Substitutions in a nanobody directed at a GIY-YIG domain-containing protein

The target was a bacterial GIY-YIG domain-containing protein.

Target sequence: MGKTYFVYILASRKYGALYIGVTNDLVGRVYTHREELVRGQTSRYHIHSLVYFEVFEDIDEAILREKRLKKWRRAWKIELIEQGNPEWTDLYPELAAHW

Starting nanobody, numbered sequentially along the chain: EVQLVESGGGVVQPGGSLRLSCAASGFTISLYDMYWYRQAAGIERELIASIGRDGDITYVKSVKGRFTISRDNSENTMYLQMNSLRAEDTGLYYCAKQRDVPDLKLLLSGPPLHYWGQGTLVTVSS

In silico complex, binder last:
């Protein structure tokens, strides 16, 4: 069993600014983004709601997916989010409570 | 429910061709990167090809020029055309999809894994 990797999308609000990242620690990375709200990095745009993520066992797959998603049209990213999360609910509280 | 079903494997001579299919259900194939893996006996699965929504395609060096990945979005099916087959191509071939947000409960109840089919066996024998 290999390690686990995540490709994730943060949003500032429904239809707001989007940030795409890759990590081996989704809860910790999103926590860092939310704490950076105080320090002004992703909080410069208030990008802290976790609205979508995917799970990979292979780091090369995760990196490739992240690179492809970053080049996608905004409309395609929105379509991806809304397939499973049409209201753009912040997924972090439930994920953090169980992780 | 996400399901992936591989088919099209068989026994061929070196230099022969096969076309594999990966029929997907429970999700829209074009929204995801889709992957072909293969596994020879006693070796871990290796990624051999991928295709993204925009048609961006990757191959590992050992299959580039011989294998062609493609997708039919209307049939929700991915394909792998394998030409100029060699003995080292022998193995079990899988298509794969990563888990995403609709599977949050499954993810939280156990270790995160790719969704895999049962695989389709390709044997290249002289």
């Amino acid at each position: 069993m290999g390690k686990t990797y995540f490709v994730y999308i943060l949003a500032s609000r429904k239809y707001g600014a989007l940030y795409i990242g890759v990590t081996n620690d989704l809860v910790g990375r999103v926590y860092t983004h939310r704490e950076e709200l105080v320090r002004g990095q992703t909080s410069r745009y208030h990008i802290h709601s976790l609205v979508y993520f995917e799970v990979f066992e292979d780091i090369d797959e995760a990196i490739l997916r992240e690179k492809r998603l970053k080049k996608w049209r905004r409309a395609w990213k929105i379509e991806l989010i809304e397939q499973g999360n049409p209201e753009w609910t912040d997924l972090y509280p439930e994920l953090a409570a169980h992780w | 429910e996400v399901q992936l079903v591989e088919s099209g494997g068989g026994v061929v001579q070196p230099g022969g061709s096969l076309r594999l299919s990966c029929a997907a259900s429970g999700f829209t194939i074009s929204l995801y990167d889709m992957y072909w893996y293969r596994q020879a006996a006693g070796i871990e699965r290796e990624l051999i090809a991928s295709i993204g929504r925009d048609g961006d395609i990757t191959y590992v060096k050992s299959v580039k020029g011989r294998f062609t990945i493609s997708r039919d979005n209307s049939e929700n099916t991915m394909y792998l055309q394998m030409n100029s087959l060699r003995a080292e191509d022998t193995g079990l071939y899988y298509c794969a999809k990563q888990r995403d947000v609709p599977d949050l409960k499954l993810l939280l109840s156990g270790p995160p894994l790719h969704y895999w089919g049962q695989g389709t066996l390709v044997t290249v024998s002289s």

Binding was never measured, and every structure and outcome described here was predicted by computation.

1. The first mutant combined D33E in CDR1 with R99N in CDR3. In the starting design, Asp33 formed salt bridges with target Arg65 and Arg68, while Arg99 shared a backbone hydrogen bond with target Val55. Predicted affinity decreased, and the starting design remained the current lead. The mutant could not be placed reliably on the target. Glutamate's extra methylene may have misaligned the salt bridges, but the effects of the two substitutions could not be separated.

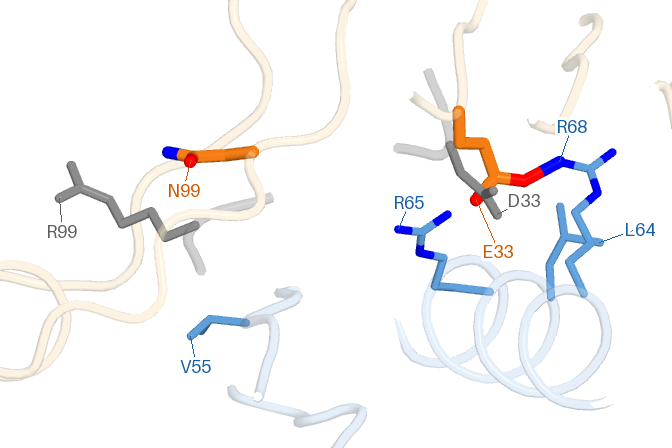
D33E and R99N near target Val55, Arg65 and Arg68, with old side chains in gray, new ones in orange and target residues in blue. Here and below, any dashes link polar atoms that lie close in one sampled model; a bond that most other predictions lack is treated as absent in the text.

2. R53A shortened a CDR2 arginine that lay against target Trp72 and Trp76 and formed a salt bridge with target Glu79. The result was a predicted loss, with no dependable binding geometry. Alanine offers neither a long chain to cover the indole rings nor a positive charge, and either omission could have contributed.

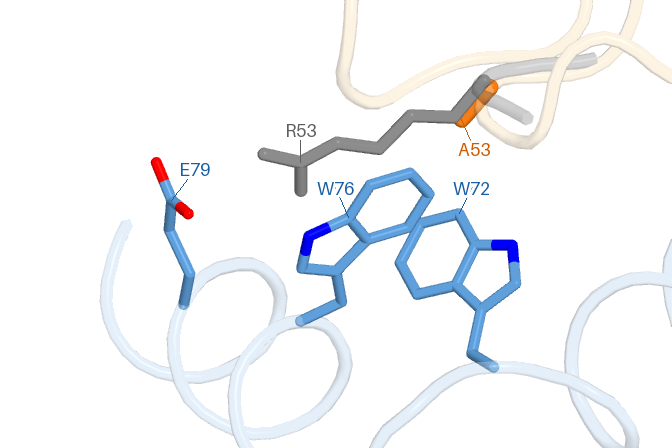
R53A beside target Trp72, Trp76 and Glu79.

3. D56R reversed the charge of a CDR2 aspartate that engaged target Arg68 through both a salt bridge and a backbone hydrogen bond. Predicted affinity was lower than for the current lead. The bound arrangement was uncertain, but exchanging an ion pair for two neighboring positive charges was a plausible cause.

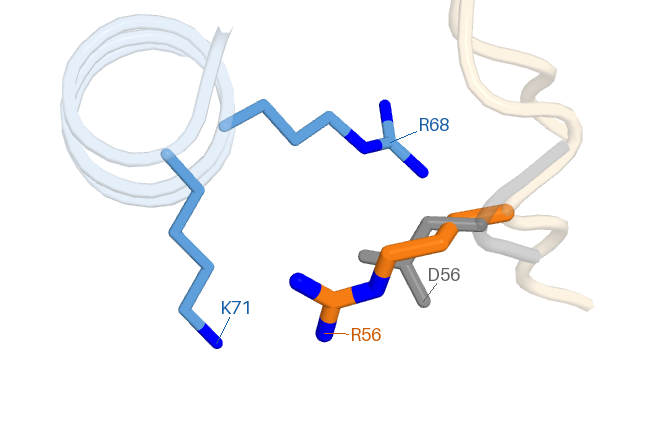
D56R with target Arg68 and Lys71.

4. D100L and L104V were made together in CDR3. Asp100 had hydrogen-bonded to target Tyr52 and touched target Glu54, while Leu104 rested against target Phe53 and Glu94. Predicted affinity increased, and this mutant became the current lead. Leu100 retained only the Glu54 contact, whereas Val104 kept both partners and added target Leu95. Removing a carboxylate from beside Glu54 may have relieved repulsion, or valine may have fitted the largely hydrophobic patch better; neither substitution was tested alone.

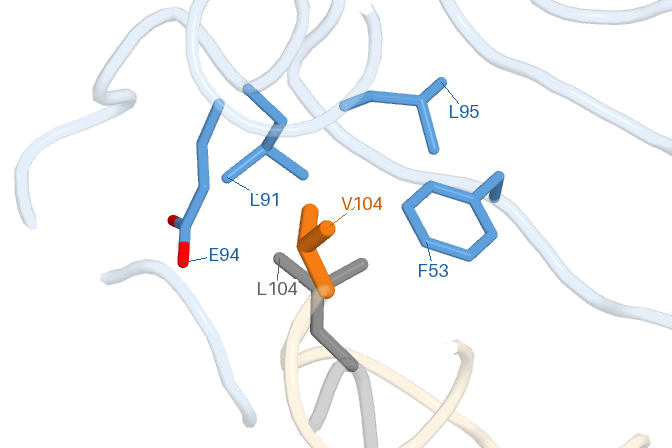
L104V among target Phe53, Leu91, Glu94 and Leu95.

5. The next mutant paired D33E with S50T in CDR2. Asp33 bridged target Arg65 and Arg68, and Ser50 hydrogen-bonded to the latter. Predicted affinity fell sharply, and no reliable complex emerged. Both substitutions preserve the functional group while adding a carbon, which suggested little spare room around Arg68, although the share due to each was unknown.

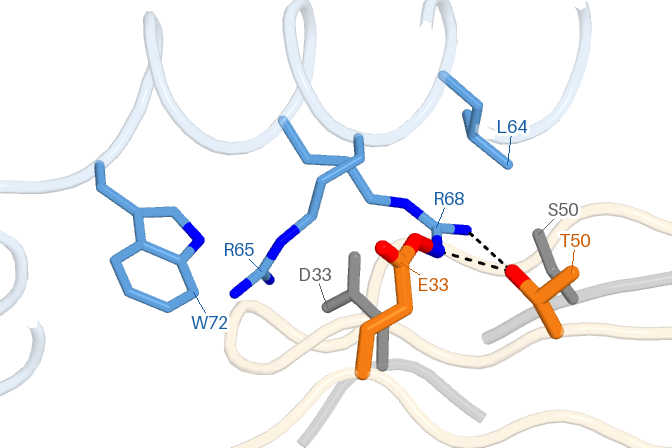
D33E and S50T near target Leu64, Arg65 and Arg68.

6. R53W put an indole in place of the binder arginine that contacted target Trp72, Trp76 and Glu79. A large predicted loss followed, and the nanobody's position became uncertain. An aromatic ring might be expected to suit the two tryptophans, but it cannot form a salt bridge with Glu79 and may have been too bulky for the space.

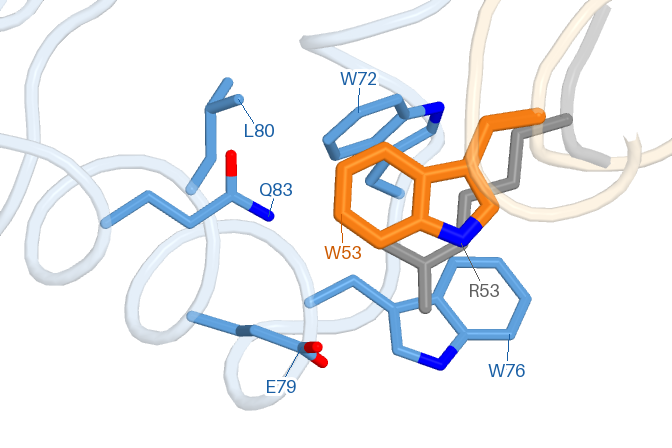
R53W with target Trp72, Trp76, Glu79 and Leu80.

7. D54Y replaced the adjacent CDR2 aspartate, which leaned against target Trp76. Predicted affinity was much lower. Without a trustworthy model of the complex, the cause could only be inferred: tyrosine may have crowded Trp76, or the aspartate may have helped to shape the CDR2 turn.

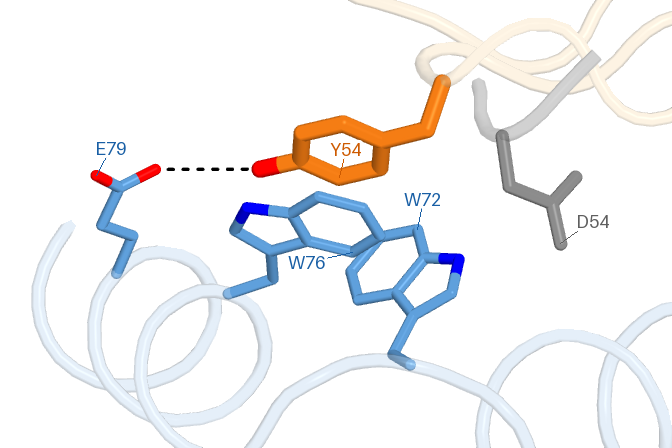
D54Y beside target Trp72, Trp76 and Glu79.

8. T58D introduced a negative charge at a CDR2 threonine in contact with target Leu64. Predicted affinity was essentially unchanged, and the substitution was not carried forward. Asp58 still touched Leu64, so this contact apparently did not require the methyl group of threonine.

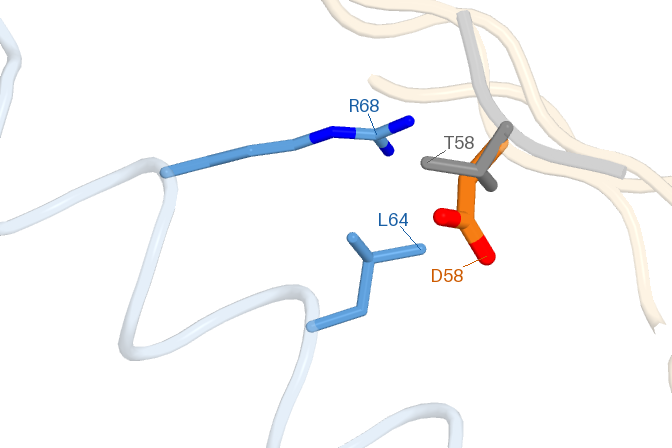
T58D near target Leu64 and Arg68.

9. Q98P altered a CDR3 glutamine that, in the current lead, hydrogen-bonded to the backbone of target Val55 and lay against target Phe56. There was no clear predicted gain or loss, and Gln98 was retained. Pro98 only grazed target Glu61, but binder Leu113 now reached Phe56, which may have compensated for the missing contacts.

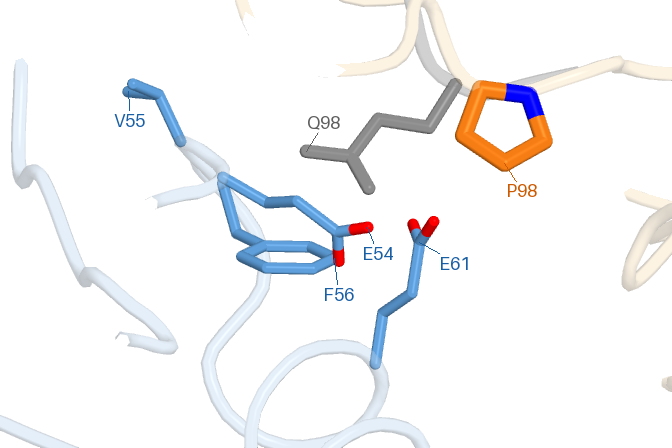
Q98P with target Glu54, Val55, Phe56 and Glu61.

10. L113Y enlarged a residue late in CDR3 that made only marginal contact with target Glu57. This produced a predicted gain, and the mutant became the current lead. Tyr113 lay against target Val55 and Glu57, while binder Val101 gained contact with Val55 and binder Leu107 with target Phe6. The broader ring probably filled space that leucine had left open and helped to seat the rest of the loop on the target's strands.

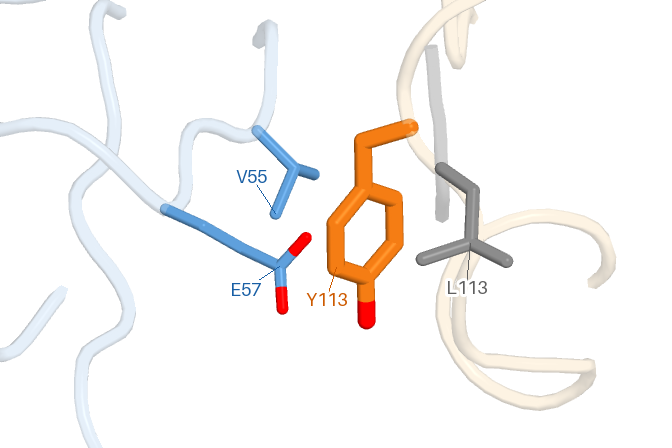
L113Y beside target Val55 and Glu57.

11. Y35R in CDR1 was combined with S50Q in CDR2. Tyr35 had rested on target Glu61, and Ser50 had hydrogen-bonded to target Arg68. Predicted affinity decreased greatly, leaving no well-defined binding mode. Although arginine could in principle pair with Glu61, the same target helix carries Arg65 and Arg68, which may have repelled it. Crowding by the longer glutamine was also possible.

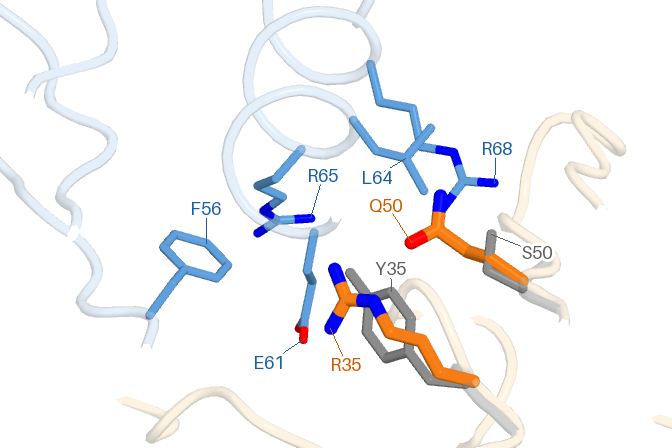
Y35R and S50Q laid onto the earlier design's pose, near target Glu61, Arg65 and Arg68.

12. Q98L and Y113P changed both ends of CDR3, where Gln98 contacted target Glu54 and Phe56, and Tyr113 contacted target Val55 and Glu57. The predicted loss was large. Leu98 kept only Phe56, Pro113 made no persistent contact, and binder Asp56 no longer pressed against target Arg68. Since position 98 had tolerated proline, removal of the tyrosine seemed the likelier cause, though this mutant did not isolate it.

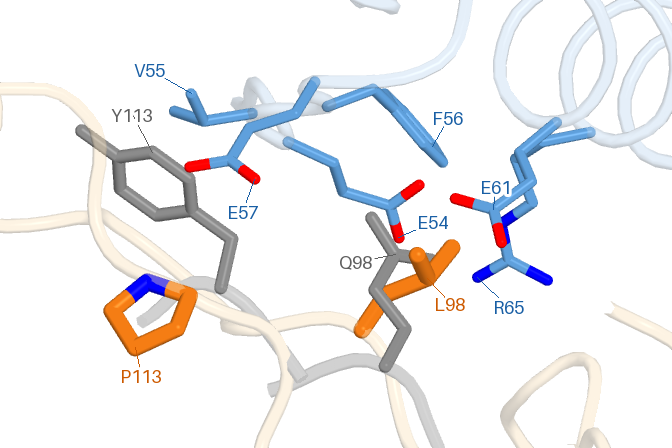
Q98L and Y113P with target Glu54, Val55, Phe56 and Glu57.

13. I57V trimmed one carbon from a CDR2 isoleucine that only brushed target Arg68. Predicted affinity stayed about level, and the current lead was kept. Val57 made the same glancing contact. Elsewhere, binder Pro102 met target Tyr52, while packing was lost between binder Asp56 and Arg68 and between binder Val101 and target Val55, apparently with little net effect.

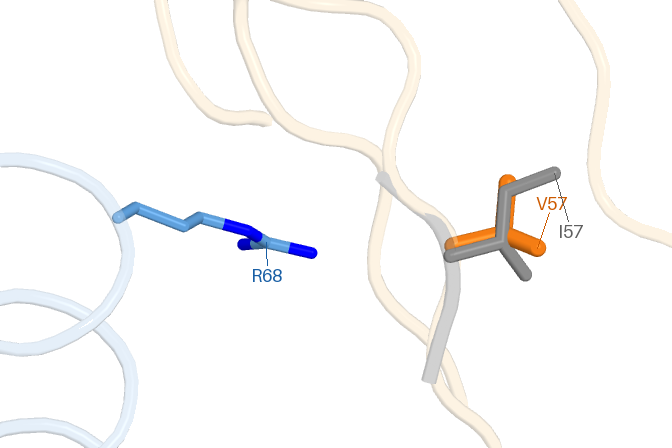
I57V near target Arg68.

14. R53L placed a branched aliphatic side chain where the binder's arginine met target Trp72, Trp76 and Glu79. Predicted affinity dropped steeply, and the complex could not be modelled with confidence. Taken with alanine and tryptophan, leucine suggested that hydrophobic surface alone was insufficient here, and that arginine supplied a useful combination of reach and charge.

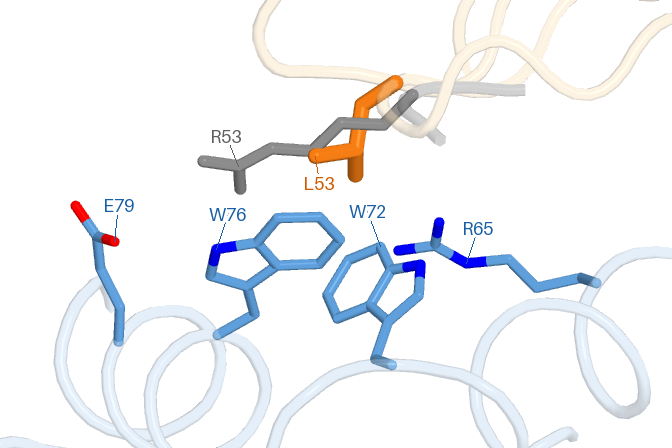
R53L among target Arg65, Trp72, Trp76 and Glu79.

15. D103T removed the charge from a CDR3 residue that lightly touched target Phe53. Predicted affinity was higher, and the substitution joined the current lead. Thr103 only skimmed target Phe53 and Gly84, and binder Gln98 lost its packing against target Glu54, so the contacts did not explain the gain. A lower desolvation cost or a more suitable loop conformation may have been responsible.

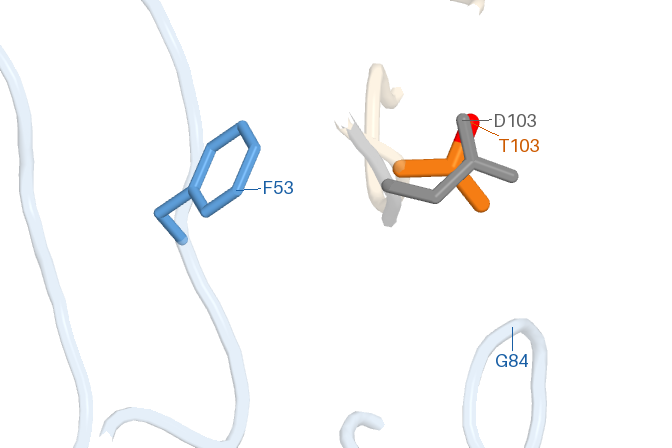
D103T beside target Phe53 and Gly84.

16. S50Y put a large hydroxyl-bearing residue in place of the CDR2 serine that hydrogen-bonded to target Arg68. Predicted affinity decreased markedly. Tyr50 still hydrogen-bonded to Arg68 and added packing against it and target Leu64, but the backbone hydrogen bond between binder Asp56 and Arg68 disappeared. The ring probably disturbed the arrangement around this arginine at a cost that outweighed the extra contact.

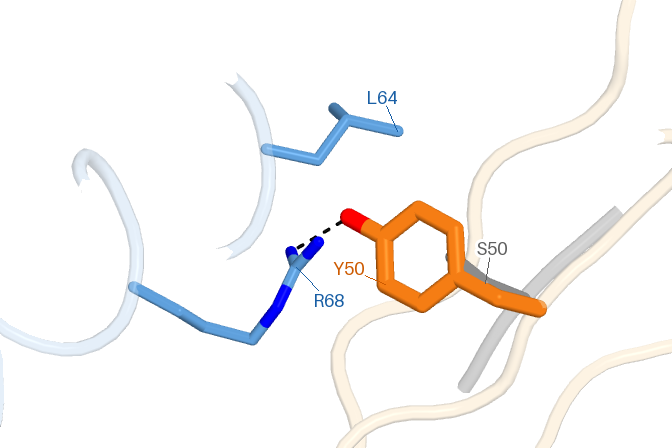
S50Y with target Leu64 and Arg68.

17. Y35H and D54W were introduced together, at binder positions that touched target Glu61 and Trp76, respectively. They brought a large predicted loss, and no credible placement was obtained. The result resembled that of D54Y and was consistent with poor tolerance of large rings at position 54, although histidine at position 35 may also have contributed.

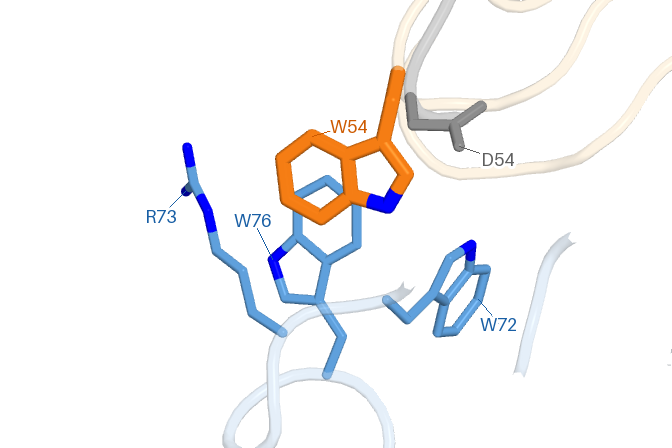
D54W laid onto the earlier design's pose, near target Trp72, Arg73 and Trp76.

18. G52R and R53L changed consecutive CDR2 residues. Gly52 lay just within reach of target Arg68, and Arg53 engaged target Trp72, Trp76 and Glu79. Predicted affinity was far lower, and the binding geometry was unresolved. R53L had already caused a large loss alone, so the effect of G52R was unclear, except that an arginine one position earlier did not restore what was lost.

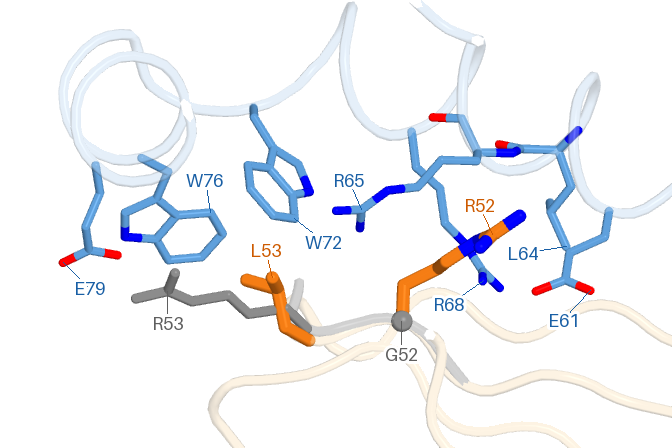
G52R and R53L laid onto the earlier design's pose, with target Arg68, Trp72, Trp76 and Glu79.

The best design overall was mutant 15, which carried D100L, D103T, L104V and L113Y, all in CDR3. Its predicted affinity was far higher than that of the starting nanobody, and its interface was modelled with confidence.

Final sequence: EVQLVESGGGVVQPGGSLRLSCAASGFTISLYDMYWYRQAAGIERELIASIGRDGDITYVKSVKGRFTISRDNSENTMYLQMNSLRAEDTGLYYCAKQRLVPTVKLLLSGPPYHYWGQGTLVTVSS

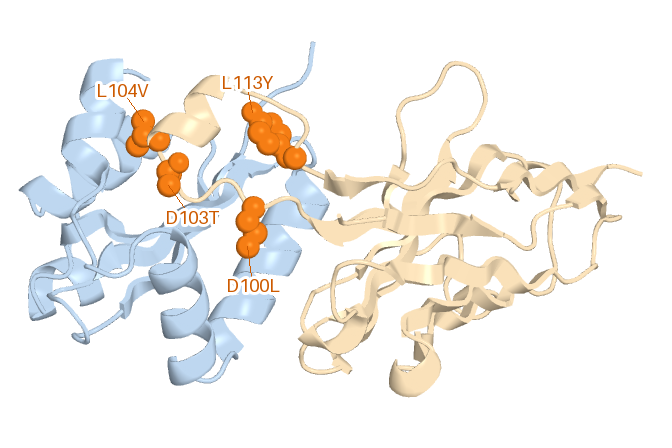
The whole final complex, with the target in pale blue, the binder in pale orange and the side chains that differ from the start as orange spheres.

Against the target's helices, the predictions favored a closely fitted polar surface. Binder Asp33 paired with target Arg65 and Arg68, and binder Ser50 and Asp56 also converged on Arg68, indicating a preference for short acidic or hydroxyl side chains there. Position 53 favored arginine, which could lie along target Trp72 and Trp76 while pairing with Glu79, and position 54 favored the compact aspartate over tyrosine. Binder Tyr35, Tyr37, Leu47 and His114 surrounded target Glu61, although none was varied alone.

Against the target's strands and C-terminal region, the predictions favored a less acidic, largely hydrophobic CDR3: Leu100 and Val104 as a pair, a neutral threonine at position 103 and an aromatic tyrosine at position 113. Binder Leu107 and Leu108, which were never varied, covered the patch around target Trp99. Positions 57, 58 and 98 each tolerated a substitution without benefit. The predictions argued against replacing binder Arg53, reversing the charge of Asp56 or placing large rings at positions 50 and 54. Glutamate at 33, replacement of Tyr35 and proline at 113 also warranted caution, though each was seen only in double mutants.